Engineer: The target is an HTH cro/C1-type domain-containing protein: MTNERSTSVWDALFDSPEEAENLRLRAKLMRVLTKMVRCWDLPQKDAARRLHLTQPRLSDLLNGKIDKFSLDALVNILAHTDLEVDFTVKKKSA

The starting antibody Fv is: VH: EVQLVESGGGLVQPGGSLRLSCAASGFTFIIIIMHWVRQAPGKGLEWVASIILGFGKTSYADSVKGRFTISADTSKNTAYLQMNSLRAEDTAVYYCARSVYSADTDDPSTLLSFQYWGQGTLVTVSS VL: DIQMTQSPSSLSASVGDRVTITCRASQSISNFLAWYQQKPGKAPKLLIYSASKLQSGVPSRFSGSRSGTDFTLTISSLQPEDFATYYCQQGYPKRRWTFGQGTKVEIK

Where do they meet?

Analyst: The site is largely helical. VH CDR3 and VL cover target Val9, Trp10 and Leu13, VH CDR2 meets target Phe14, and VH CDR1 and CDR3 reach the helix carrying target Arg31. The structures are modeled, so every effect on binding is a prediction rather than a measurement. Numbering is sequential along each chain. Binder residues carry VH or VL, and unlabeled residues are the target's.

Engineer: With the starting design as the reference, what do VH K57R, T105Q and S109Y do?

Analyst: Predicted binding is unchanged. VH Arg57 keeps the salt bridge to Glu19 but leaves Phe14, and VH Gln105 loses a backbone hydrogen bond to Arg31. VH Tyr109 rests against Val9, possibly offsetting these losses.

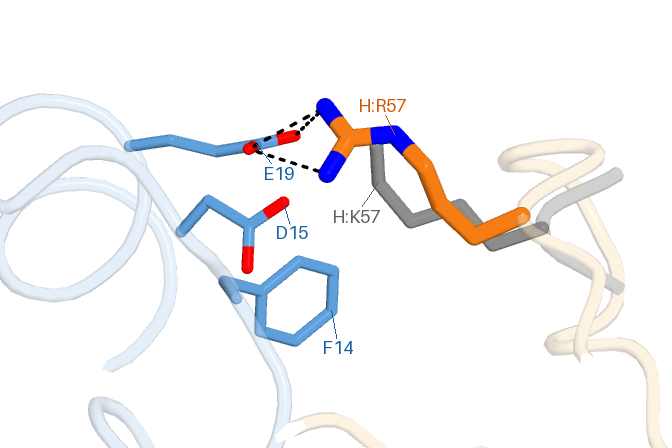
VH K57R is shown near target Phe14, Asp15 and Glu19, with the old side chain gray, the new one orange and target residues blue. Dashes in these pictures mark polar contacts in a single prediction; the text follows the consensus of the predictions, so the two can differ.

Engineer: What about VH D104Y?

Analyst: Predicted affinity stays about level. The aspartate's salt bridge to Arg38 gives way to tyrosine lying against that arginine, which suggests the charge pair is replaceable.

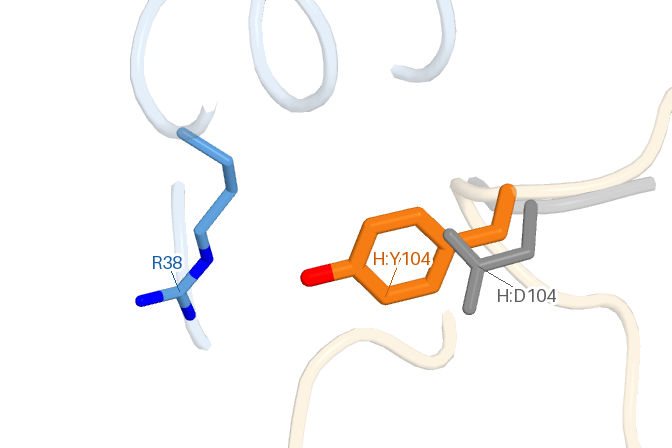
VH D104Y is shown with target Arg38.

Engineer: And VH Y101L?

Analyst: It leaves predicted binding essentially unchanged. Leucine keeps the tyrosine's contact with Trp10 while losing Ala27, so a smaller hydrophobic side chain seems adequate here.

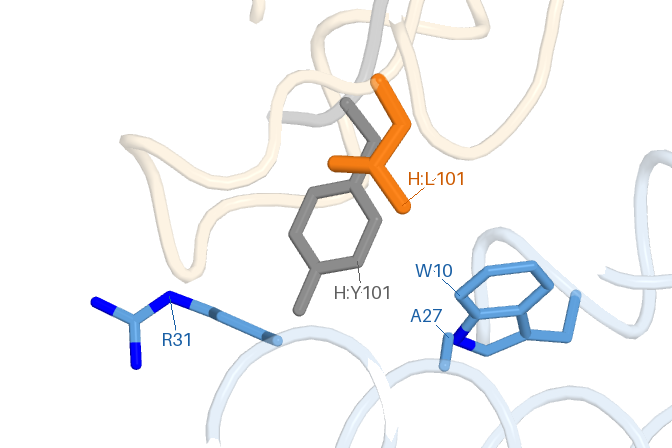
VH Y101L appears beside target Trp10, Ala27 and Arg31.

Engineer: How does the mutant with VH T28A, VH T105L and VL F32V fare?

Analyst: Predicted affinity is about the same. VH Ala28 gives up a hydrogen bond to the Leu62 backbone, VH Leu105 loses the bond to Arg31, and VL Val32 no longer reaches Val9. These contacts may be dispensable, although a new hydrogen bond from VL Lys94 to the Phe14 backbone could compensate.

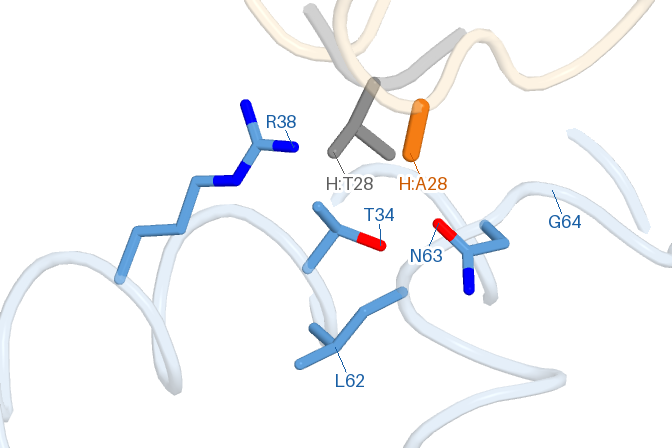
VH T28A is shown with target residues including Arg38, Leu62 and Asn63.

Engineer: What does VH F29S do?

Analyst: Predicted binding is unchanged. Both side chains only graze Asn63 and Gly64, so the ring probably contributes little to the interface.

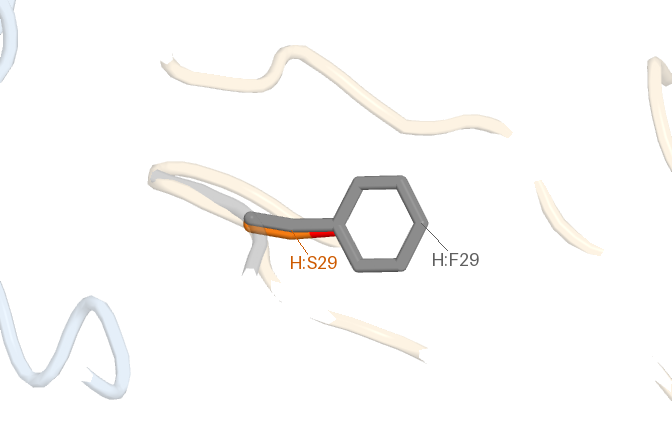
VH F29S is shown with no target residue near enough to draw.

Engineer: What about VH T28L, I30D and I31L together?

Analyst: Predicted binding is reduced. VH Ile30 nestles against Ala27, Met30 and Arg31, whereas aspartate hardly engages the target. VH Leu28 loses Leu62 and Asn63, VH Leu31 retains Trp10, and VH Tyr101 slips off Trp10 and Ala27. Placing a charge against a largely nonpolar patch is a plausible cause, but this mutant does not isolate it.

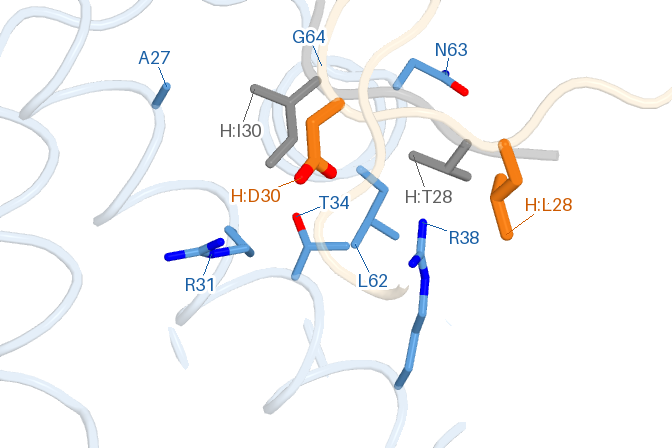
VH I30D and T28L appear with target residues including Ala27, Arg31 and Leu62.

Engineer: And VL F32L alone?

Analyst: There is no appreciable change in predicted affinity. Leucine contacts Thr7 in place of Val9, another sign that this CDR1 position can do without its ring.

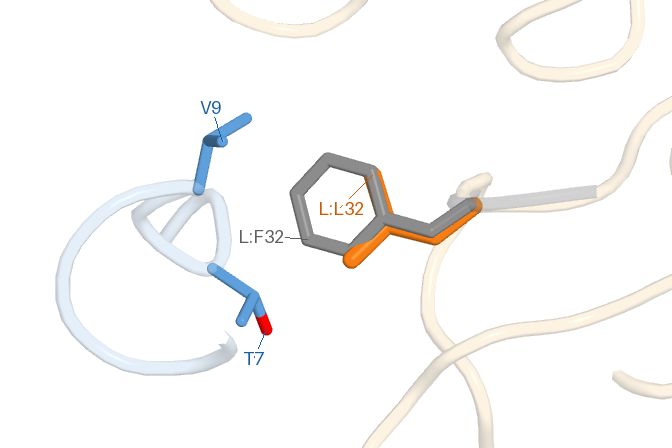
VL F32L is shown with target Thr7 and Val9.

Engineer: What happens with VH G54N, VH S109R and VL S30Y?

Analyst: Predicted affinity increases, and this mutant becomes the reference. VH Asn54 reaches Ile66, which VH Ile30 now also meets, and VH Arg109 lies against Val9, which serine only brushed. VL Tyr30 makes no consistent contact here. Broader coverage of nonpolar surface may explain the gain, though no single substitution can be credited. It comes despite VH Thr28 losing its hold on Leu62 and Asn63.

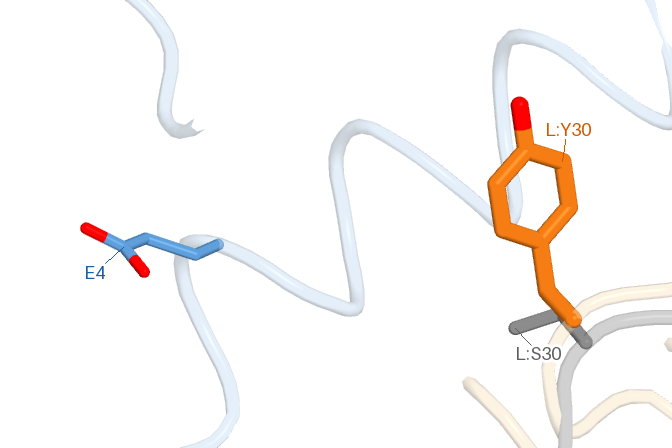
VL S30Y is shown with target Glu4.

Engineer: How does VH K57H compare with that reference?

Analyst: Predicted binding is unchanged. Histidine stays against Phe14 and replaces the Glu19 salt bridge with a hydrogen bond, so a polar partner appears sufficient.

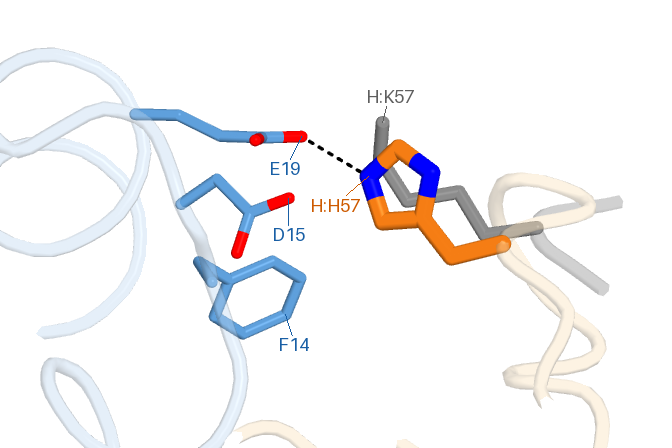
VH K57H appears beside target Phe14, Asp15 and Glu19.

Engineer: What about VH T28E, S102R and D106L?

Analyst: The combination is predicted to weaken binding. In the reference, VH Asp106 forms a salt bridge with Arg31, which leucine cannot supply. VH Arg102 finds no stable partner, VH Glu28 contacts Asn63, and VH Ile30 loses Ala27. Removing a negative charge and adding a positive one near Arg31 may be the cost, but the effects are not separated.

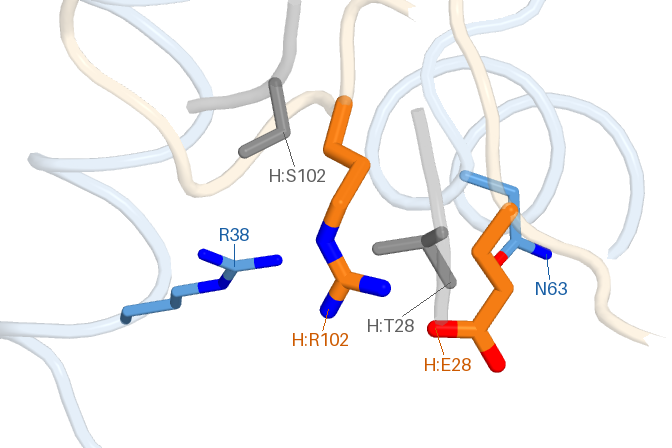
VH T28E and S102R are shown with target Arg38 and Asn63.

Engineer: And VH N54G and Y101L with VL F32Y?

Analyst: Predicted affinity decreases. Returning VH position 54 to glycine removes its Ile66 contact, and VH Leu101 loses Ala27. VL Tyr32 keeps Val9 and hydrogen-bonds to the Thr7 backbone but leaves Ser8 and Ala12. Since VH Y101L is neutral in the starting design, the other substitutions or their combination seem likelier causes.

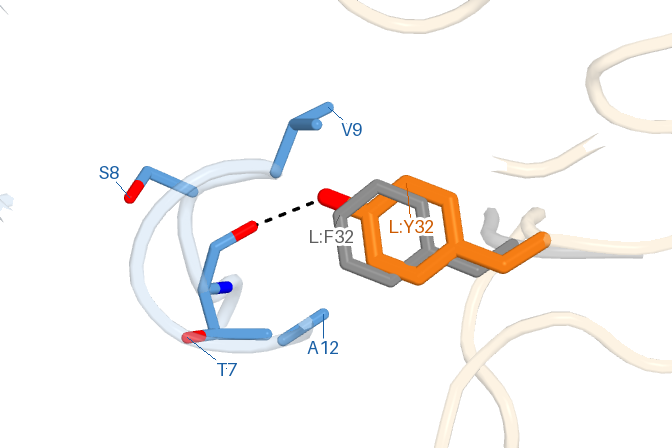
VL F32Y appears with target Thr7, Ser8, Val9 and Ala12.

Engineer: What do VH I33L, VL R95Y and VL W97V do?

Analyst: Predicted binding is sharply reduced. All three original residues surround Leu13. VH Leu33 now only skims it, VL Val97 falls out of reach, and VH Leu112 loses it too. VL Tyr95 still touches Leu13 and gains a backbone hydrogen bond with Ala12, but forfeits the arginine's bond to the Leu13 backbone and its Asp15 salt bridge. Together, the substitutions appear to dismantle the pocket around Leu13.

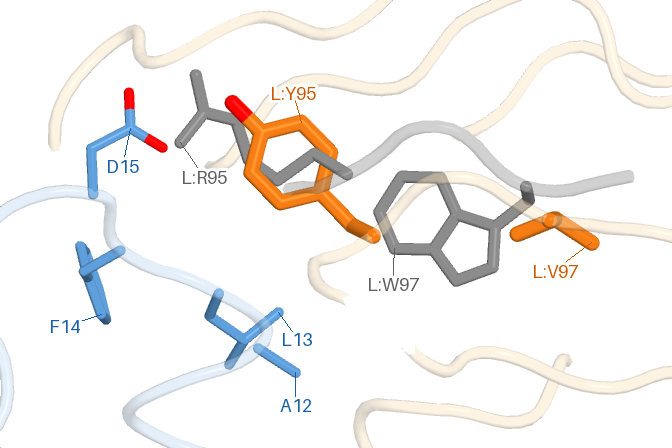
VL R95Y and W97V are shown with target Ala12, Leu13, Phe14 and Asp15.

Engineer: How about VH F55W and K57R with VL Y92R?

Analyst: This mutant is predicted to weaken binding. VH Trp55 retains Phe14, Leu23 and Ile66 but loses Asp67, while VH Arg57 preserves the lysine's contacts. VL Arg92 largely withdraws from Ala12, and the salt bridge between VL Arg95 and Asp15 disappears. That points tentatively to VH F55W or VL Y92R.

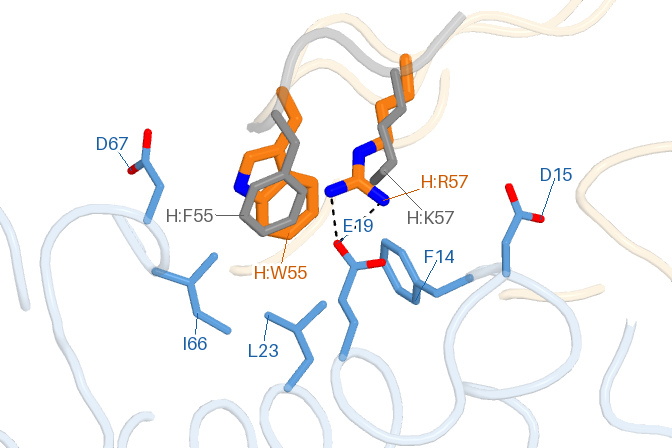
VH F55W and K57R appear with target residues including Phe14, Glu19, Leu23 and Ile66.

Engineer: What does VH Y101D do?

Analyst: Predicted affinity decreases. Aspartate gains a salt bridge to Arg31 but abandons Trp10 and Ala27, and the backbones of VH Ala103 and VH Thr105 lose their bonds to Arg31. Leucine keeps Trp10 and is tolerated on its own, so hydrophobic contact here seems worth more than a new charge pair.

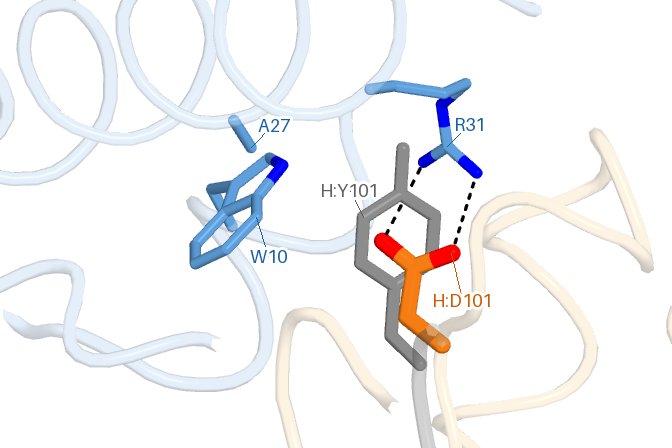
VH Y101D is shown with target Trp10, Ala27 and Arg31.

Engineer: And VL G91F?

Analyst: Predicted binding is improved, making this mutant the reference. Glycine scarcely reaches Ala12, whereas phenylalanine presses against both Ala12 and Leu13, probably filling spare room with nonpolar surface. Other contacts shift too: VH Tyr101 and VH Ser102 engage Arg31, while VH Leu111 leaves Trp10.

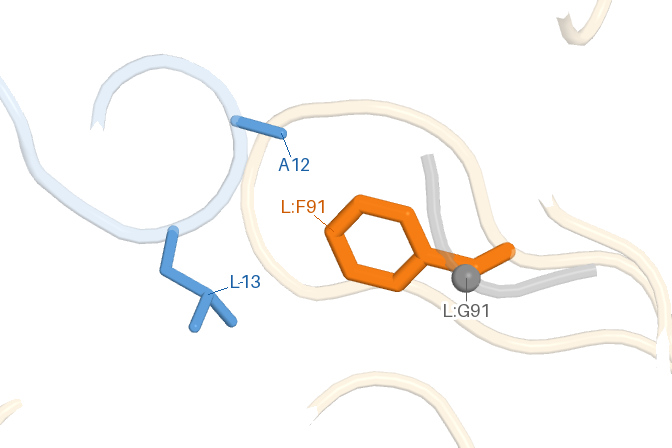
VL G91F appears beside target Ala12 and Leu13.

Engineer: What about VH I33Y?

Analyst: Predicted affinity decreases steeply. Tyrosine contacts Leu13 as isoleucine does, VH Pro108 gains Val9, and VH Ser102 loses its backbone bond to Arg31. These contacts do not explain so large a drop, though the bulkier, more polar side chain may fit poorly.

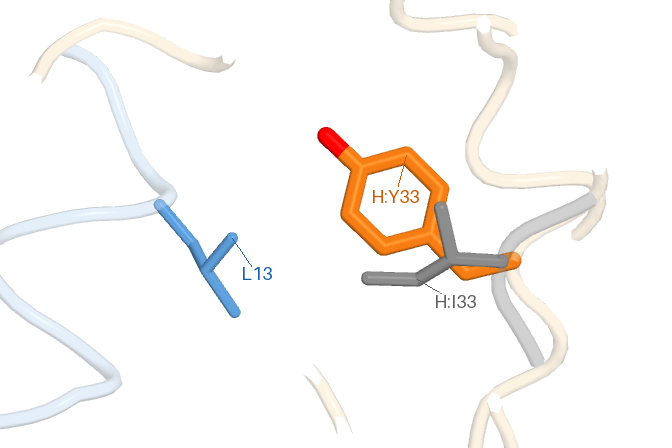
VH I33Y is shown with target Leu13.

Engineer: Which design is best overall?

Analyst: It carries VH G54N and S109R with VL S30Y and G91F. Its predicted binding is greatly improved over the start, with moderate confidence in the modeled interface.

Its sequence is: VH: EVQLVESGGGLVQPGGSLRLSCAASGFTFIIIIMHWVRQAPGKGLEWVASIILNFGKTSYADSVKGRFTISADTSKNTAYLQMNSLRAEDTAVYYCARSVYSADTDDPRTLLSFQYWGQGTLVTVSS VL: DIQMTQSPSSLSASVGDRVTITCRASQSIYNFLAWYQQKPGKAPKLLIYSASKLQSGVPSRFSGSRSGTDFTLTISSLQPEDFATYYCQQFYPKRRWTFGQGTKVEIK

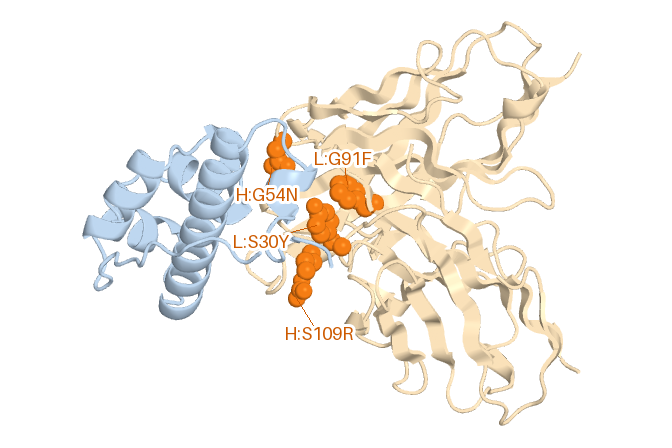
The whole final complex shows the target in pale blue, the binder in pale orange and side chains that differ from the start as orange spheres.

Engineer: What does this target want from a binder?

Analyst: The predictions favor a close hydrophobic fit around Ala12 and Leu13, with phenylalanine at VL 91, isoleucine at VH 33 and leucines at VH 111 and 112. VL Arg95 adds polar links to the Leu13 backbone and Asp15. They also favor nonpolar side chains at VH 101 against Trp10, VH 30 against Ala27 and Met30, and VH 55 against Phe14, Leu23 and Ile66. VH Asn54, VH Arg109 and VL Tyr30 are supported as a group, while VH 29, 57 and 104 and VL 32 tolerate some variation.

The predictions argue against tyrosine at VH 33 and aspartate at VH 101. Less directly, they disfavor charge at VH 30, stripping contacts from Leu13, and making the loop beside Arg31 more positive.